# Side-chain swaps in a minibinder against FlgN

The target is the flagellar biosynthesis protein FlgN from Geoalkalibacter.

Target sequence: MTIADLPQAVEVSTRHYAEMLDALAEFDAVAAGAVAQGIVAFAEELHRRRAQVEVFDRVIAGLLPEATSDPLLVAALERRQSLMQQVQDNNRLLSEKIRGMMSVISSELTQARGGRAAMSGYRGAATGRGSIVSGNF

Starting binder sequence: MEKLLKLLIVLFKFLKTQNIYFSKNFFKTFGDDDDDDEEEEEEIYEKEKKIMKKLLKIMKEIA

Co-folded model of the target and the binder:
Amino acid sequence: MTIADLPQAVEVSTRHYAEMLDALAEFDAVAAGAVAQGIVAFAEELHRRRAQVEVFDRVIAGLLPEATSDPLLVAALERRQSLMQQVQDNNRLLSEKIRGMMSVISSELTQARGGRAAMSGYRGAATGRGSIVSGNF
Amino acid sequence: MEKLLKLLIVLFKFLKTQNIYFSKNFFKTFGDDDDDDEEEEEEIYEKEKKIMKKLLKIMKEIA
Repeated sequence: MTIADLPQAVEVSTRHYAEMLDALAEFDAVAAGAVAQGIVAFAEELHRRRAQVEVFDRVIAGLLPEATSDPLLVAALERRQSLMQQVQDNNRLLSEKIRGMMSVISSELTQARGGRAAMSGYRGAATGRGSIVSGNF
Repeated sequence: MEKLLKLLIVLFKFLKTQNIYFSKNFFKTFGDDDDDDEEEEEEIYEKEKKIMKKLLKIMKEIA
């Protein structure tokens, strides 16, 4: 692939990143259905799309040093970079959401087992833990 | 409930592994990276693939 192919490669790569962003956004719909199978299908799609974006990422990175003067190409590269940032940000946000879900489930499992009955009055000896009234409904 | 927690833990690791790739690739657009990035990217991809296999294994155990 040569510098003459770079504009099309950037356009295709941009579309692939937009599709990755859309795939990340589908988690809430996945969580509403058959959760175990939905989670695996969700991850399989993200895995496939990661392989897809990698193909053009390597090509574009190899050609960028030669392609800095065309204003239309610069604008296309900036649009691609914006979508790449959005993918990173949305991945991070989803990761934090999942961490919160894990925390809630872990707490419920601990309560159900009574396994933390040996909390021994550690820091939780204070009655009415203040953080529970923070109003985050 | 335990099985869902296991799936979420592994999914969390999957997402973080993918984001390592996206973060490294984002900085390559500045043309300022002298690392052996291709070898590192292959290591990241292989880790991602192993995590994907673990997800599939956990799902099969939920039978």

Every structure and outcome here comes from computational prediction of the interface, and none is measured.

1. The first variant makes two swaps in the binder, N25A and F26L. N25 hydrogen-bonds to target Y17 and D57, while F26 lies against target Q81, M84, Q85 and Q88. Given these swaps, the model expects improved binding, and the variant becomes the template, the design on which further swaps are made. A25 only grazes the target, L26 keeps target Q85, and binder S23 gains a hydrogen bond to target Q88. Smaller side chains may let the helix settle differently, though neither swap can be credited alone.

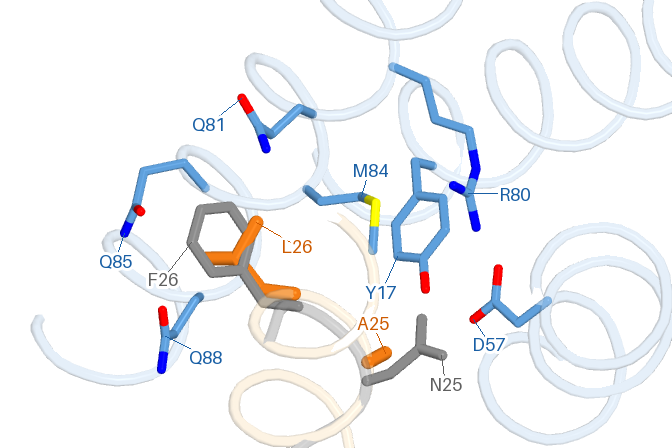
N25A and F26L near target Y17, D57 and Q85, with old side chains gray, new ones orange and target residues blue. Dashes in these pictures mark polar contacts in a single prediction; only those that persist from model to model count as bonds in the text.

2. Next come L11I and E41K. L11 sits among target F27, I39, F42 and I98, and E41 forms a salt bridge with target R58. According to the prediction, this binder is worse at holding the target, so the template stays. I11 no longer reaches target F27, and K41 puts a positive charge beside target R58. Poorer fit of the beta-branched isoleucine, charge repulsion or both could be responsible.

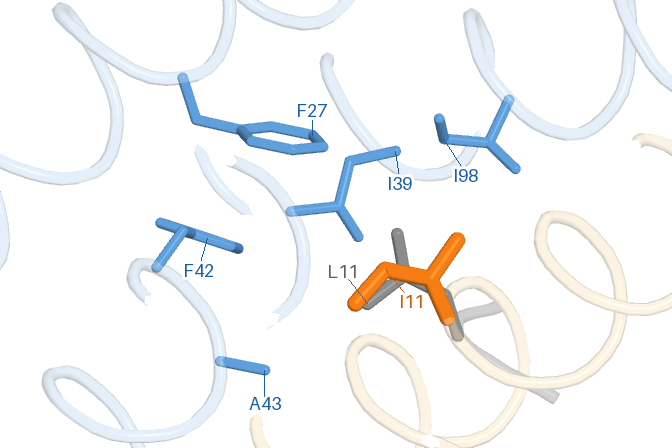
L11I among target F27, I39, F42 and I98.

3. This variant carries Y21Q and I62A. Y21 rests on target R50 and E54 and hydrogen-bonds to D57, while I62 touches target A36. The modelled complex appears far less stable than the template's, and both swaps are dropped. Q21 keeps only target R50, and A62 has no lasting contact. Losing the tyrosine is a plausible cause, since its ring offers a broad surface while its hydroxyl reaches a carboxylate.

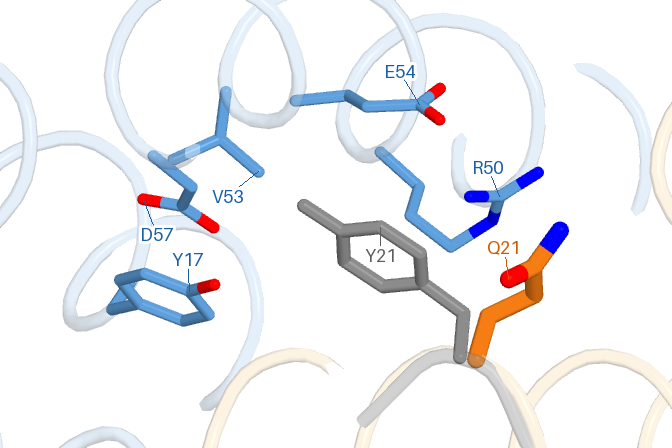
Y21Q beside target R50, E54 and D57.

4. The swaps are N19V and F22A. N19 touches target N91, and F22 nestles among target Y17, M20, R50, V87, Q88 and N91. Owing to the pair, the complex is predicted to weaken greatly, and the template stands. V19 meets target N91 and R92, but A22 merely brushes target M84 and Q88. A methyl group probably leaves the ring's largely hydrophobic pocket unfilled.

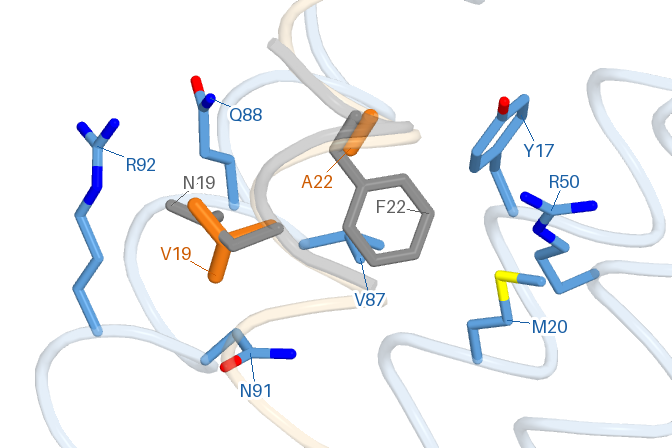
N19V and F22A near target Y17, M20, V87 and N91.

5. Y21N and E41N replace the tyrosine that bonds to target D57 and the glutamate that pairs with target R58. Compared with the template, the variant shows a loss of predicted affinity and is set aside. N21 touches only target R50, and N41 makes no stable contact. As in variant 3, an amide seems a poor substitute for the tyrosine, although the second swap may contribute.

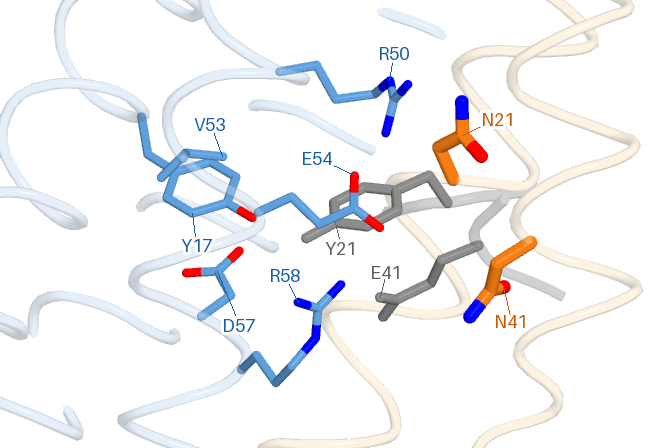
Y21N and E41N near target R50, E54, D57 and R58.

6. E2D and K16Y alter residues with only glancing contacts, E2 with target L109 and R113 and K16 with target S95. The swaps have a roughly neutral influence on computed binding and are not kept. D2 skims the same residues, and Y16 finds no steady partner. Both positions probably contribute little in this template.

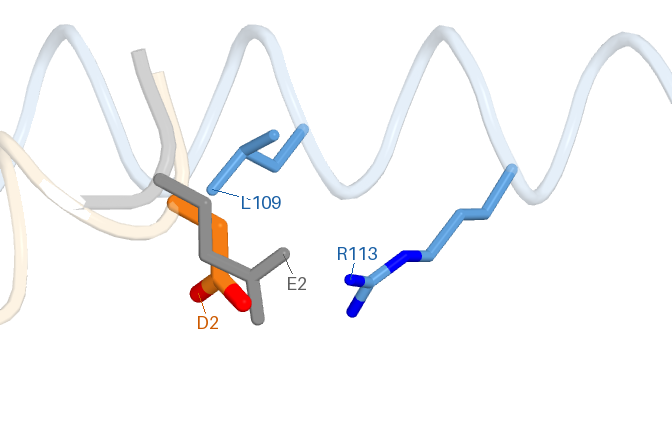
E2D near target L109 and R113.

7. This variant combines L5Q and Y45S. L5 lies against target M102 and I105, and Y45 against target H47. The model expects essentially unaltered binding, so the template remains. Q5 still touches target I105 and hydrogen-bonds to the backbone of M102, while S45 only grazes target R50 and E54. The new bond may offset lost packing, or these contacts may matter little.

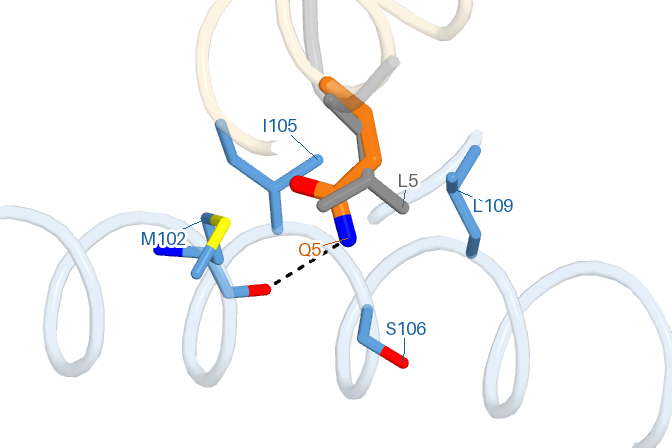
L5Q beside target M102 and I105.

8. E2D returns, now with Y45H. In the template, E2 skims target L109 and R113, and Y45 leans on target H47. The prediction makes this binder worse at holding the target, and it is discarded. D2 and H45 make only faint contacts, while binder F14 loses target A43 and binder E48 loses its packing against target H47. Since variants 6 and 7 tolerate E2D and loss of the tyrosine, histidine may be unsettling its neighbours.

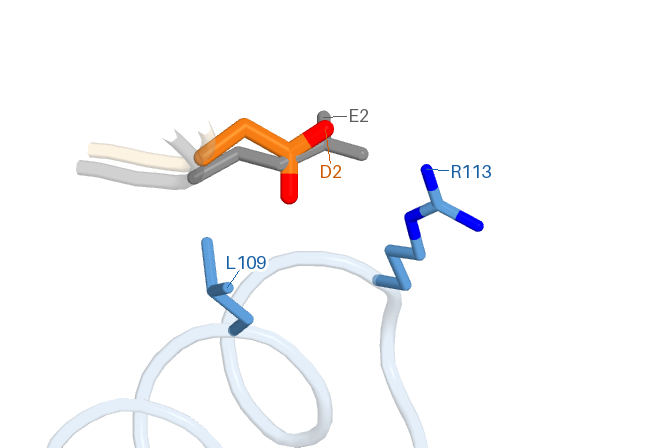
E2D with target L109 and R113.

9. The next pair is F12L and L15P. F12 covers target S95, R99 and M102, while L15 touches target L94 and hydrogen-bonds through its backbone to target N91. The computed complex appears far less stable than the template's, and neither swap is kept. The binder cannot be placed reliably, so there are no new contacts to read. Proline lacks a backbone amide hydrogen and likely disrupts the first helix, though F12L may also cost something.

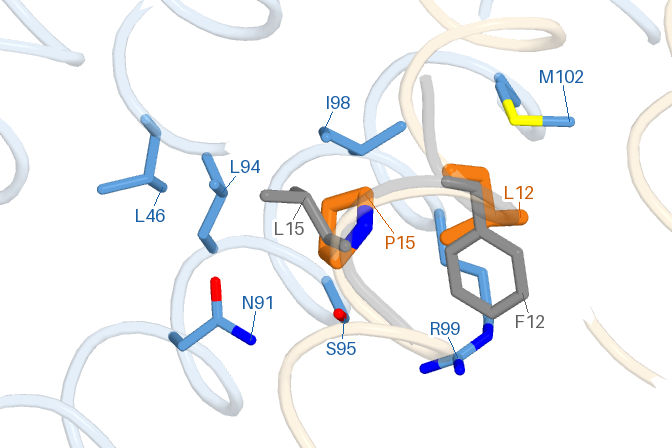
F12L and L15P with target N91, L94, S95 and M102.

10. N19L and E41F change the residue touching target N91 and the salt-bridge partner of target R58. The complex is predicted to hold about as before, and the template is retained. L19 spreads over target Q88, N91 and R92, while F41 hardly reaches target E54. The salt bridge therefore seems dispensable, unless the leucine's added packing compensates for it.

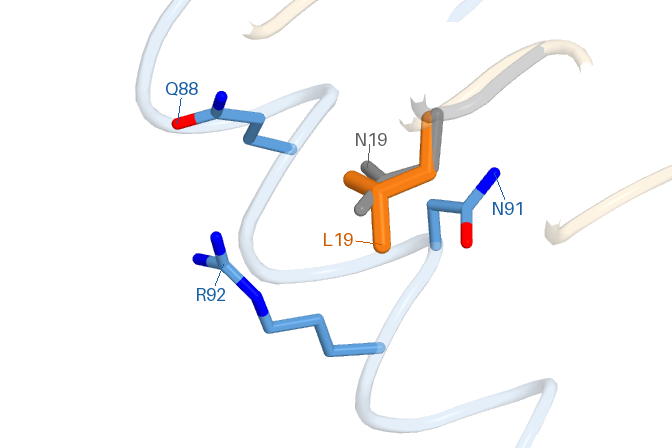
N19L beside target Q88, N91 and R92.

11. Here the swaps are E48A and E61K. E48 hydrogen-bonds to target H47 and forms a salt bridge with R50, whereas E61 has no regular partner on the target. Relative to the template, the binder loses predicted affinity, so both are dropped. A48 makes neither bond, and K61 remains out of contact. The lost polar interactions at position 48 are the likelier cause.

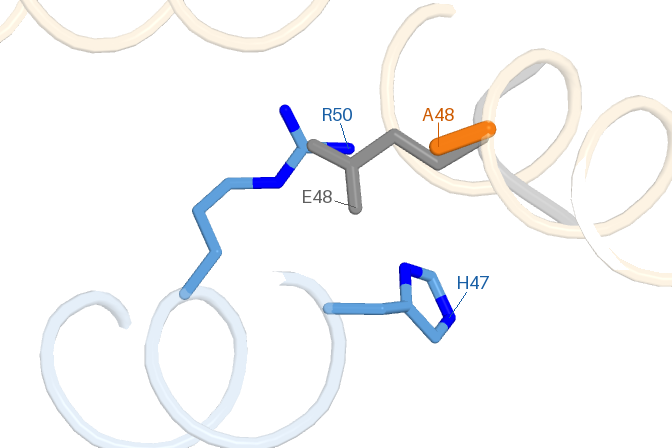
E48A beside target H47 and R50.

12. L15H and F22H replace the leucine on target L94 and the ring in the pocket around target Y17, M20 and V87. Together they have little net influence on modelled binding, and the template stays. H15 hydrogen-bonds to target N91 and touches L94 and I98, while H22 keeps target M20 and V87. Histidine's flat ring may fill enough of the pocket, perhaps helped by the new contacts at position 15.

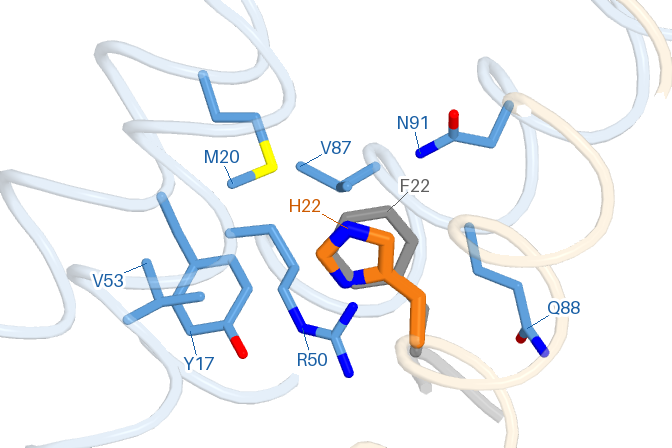
F22H among target Y17, M20 and V87.

13. This variant has E38Q and I62L. E38 lies at the fringe of target R58, and I62 meets target A36. Given these swaps, binding is expected to be about the same, and neither is adopted. Q38 and L62 only brush those same partners, suggesting that these edge positions tolerate conservative changes.

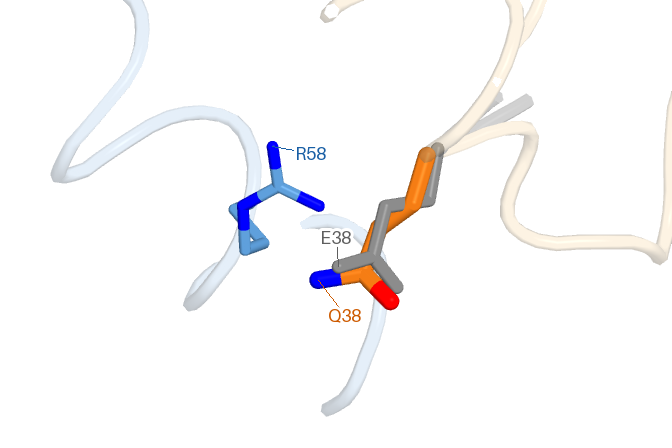
E38Q near target R58.

14. M1Q comes with F14Q. M1 rests on target I105 and L109, and F14 on target A43, L46 and H47. According to the prediction, the binder holds the target less well, leaving the template in place. Q1 hydrogen-bonds to target E108 and Q14 to the backbone of target A43, but their contacts with target L109, L46 and H47 are gone. The new bonds apparently fail to repay the lost nonpolar packing.

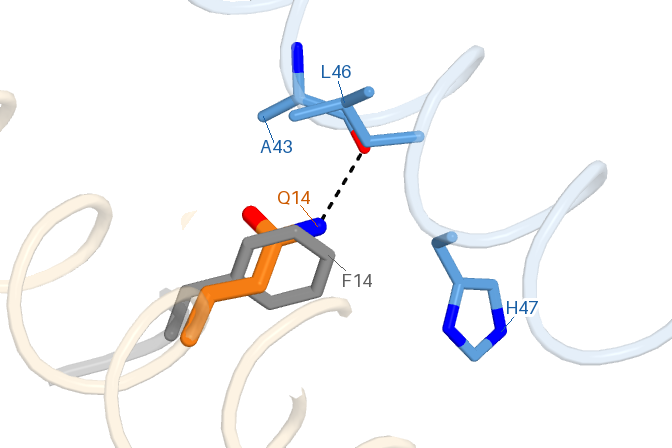
F14Q beside target A43, L46 and H47.

15. F22R and L56Q change the ring seated by target Y17, M20 and V87 and the leucine on target V40. Carrying both, the predicted complex appears much less stable than the template's, and the variant is dropped. R22 keeps target V87 and hydrogen-bonds to N91, while Q56 trades target V40 for a hydrogen bond to E44. Burying a charge where a neutral ring sits is probably costly, and the lost leucine may add to it.

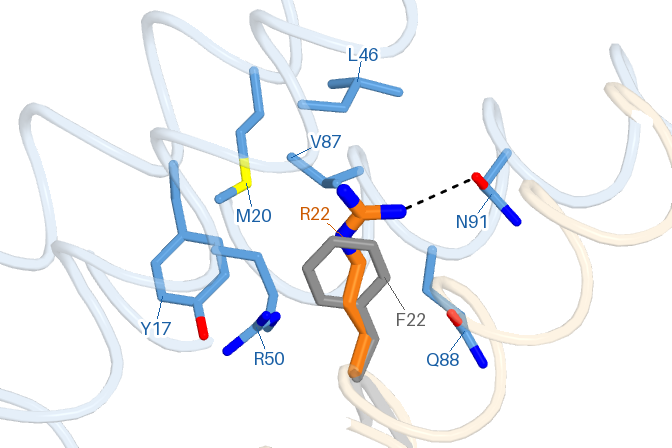
F22R among target Y17, M20, V87 and N91.

16. The swaps are L8K and E38R. L8 fits against target I98, M101 and M102, and E38 grazes target R58. Owing to these changes, the modelled complex weakens sharply, so the template stands. K8 loses target I98 and lies along M101, M102 and I105, while R38 sits near the like charge of target R58. Both a lysine on a hydrophobic patch and repulsion between arginines could hurt.

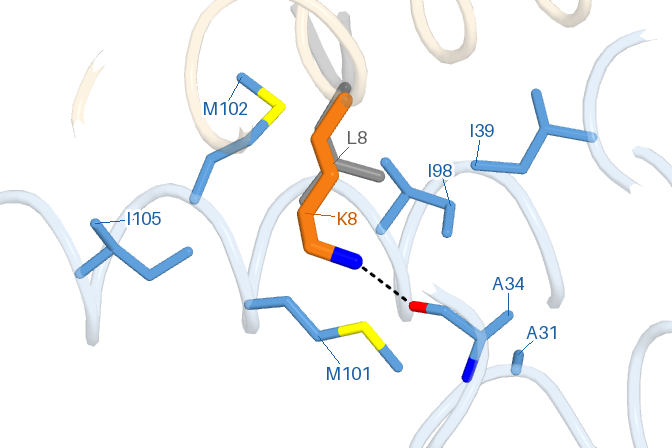
L8K near target I98, M101, M102 and I105.

17. L26F, a return to the starting residue, is paired with T29S. L26 touches target Q85, and T29 contacts target M84 and hydrogen-bonds to Q81. Compared with the template, the variant shows a gain in predicted affinity and becomes the new template. F26 spans target Q81, Q85 and Q88, and S29 bonds to target Q81 through both backbone and side chain. Binder N19 also gains hydrogen bonds to target N91 and the backbone of Q88. The broader ring and smaller serine may together seat this end of the helix more snugly.

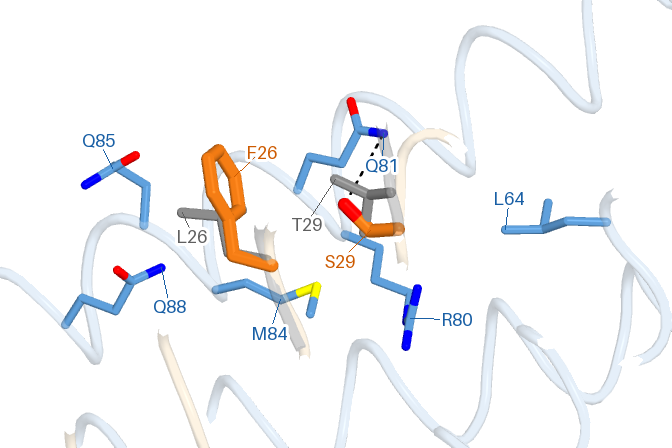
L26F and T29S beside target Q81, M84, Q85 and Q88.

18. M1F and I44M are made on this template, where M1 touches target I105 and E108 and I44 scarcely meets target R50. The swaps strongly disfavor predicted binding and are not kept. F1 shifts to target L109, M44 stays marginal, and binder N19 loses both its new hydrogen bonds. A rigid ring at the tip might displace the helix, but the contacts do not clearly explain so large a loss.

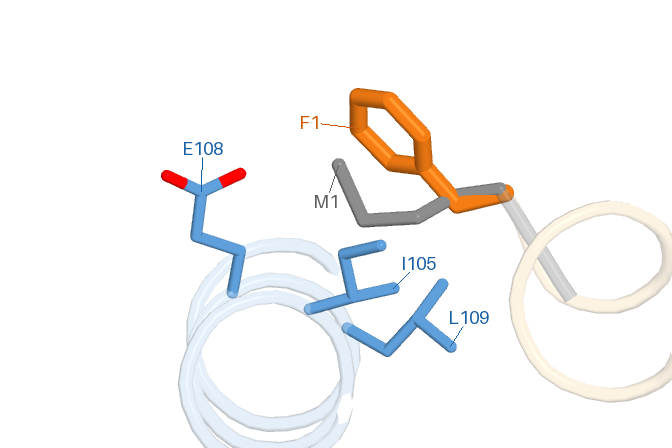
M1F near target I105, E108 and L109.

19. This variant carries I9K and Q18V. I9 touches target M102, while Q18 lies against target L46 and R50 and hydrogen-bonds to the L46 backbone. The model expects roughly unaltered binding, and the template stays. K9 still meets target M102, presumably through its hydrocarbon stem, and V18 keeps only target R50. New packing by binder L7 and L11 on target I39, and by binder L15 on target F42, may balance the lost bond.

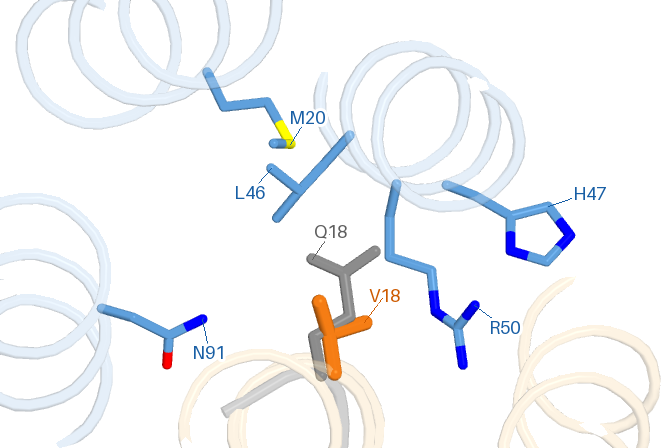
Q18V beside target L46 and R50.

The best design overall is variant 17, which is predicted to bind better than the start. It differs from the start only by N25A and T29S, because position 26 has returned to phenylalanine.

Final binder sequence: MEKLLKLLIVLFKFLKTQNIYFSKAFFKSFGDDDDDDEEEEEEIYEKEKKIMKKLLKIMKEIA

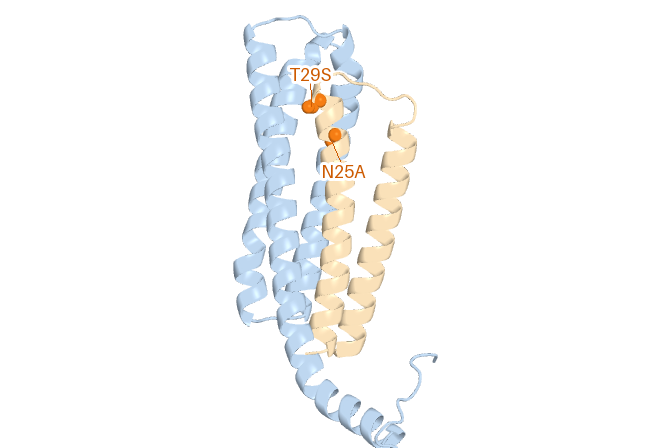
The whole final complex, with the target pale blue, the binder pale orange and the side chains changed by N25A and T29S as orange spheres.

The predictions favor a binder whose unbroken first helix lays nonpolar side chains along FlgN, although paired swaps make each assignment an inference. Leucine suits binder position 8, against target I98, M101 and M102, and position 11, against target F27 and F42. Phenylalanine suits position 14, over target A43, L46 and H47. Position 22 calls for a neutral ring by target M20 and V87, and position 21 for a tyrosine that covers target R50 and reaches D57. Small residues at 25 and 29 are favored around F26, with S29 bonding to target Q81. On the second helix, a glutamate at 48 complements target H47 and R50.

The predictions leave more latitude at binder positions 5, 9, 16, 18 and 19. They argue against proline within the first helix, positive charge at 8 or 22, a cavity at 22, amides in place of the rings at 14 and 21, and possibly positive charge near target R58 or a bulky ring at position 1. At the central nonpolar sites, they generally favor keeping the packing over trading it for a hydrogen bond.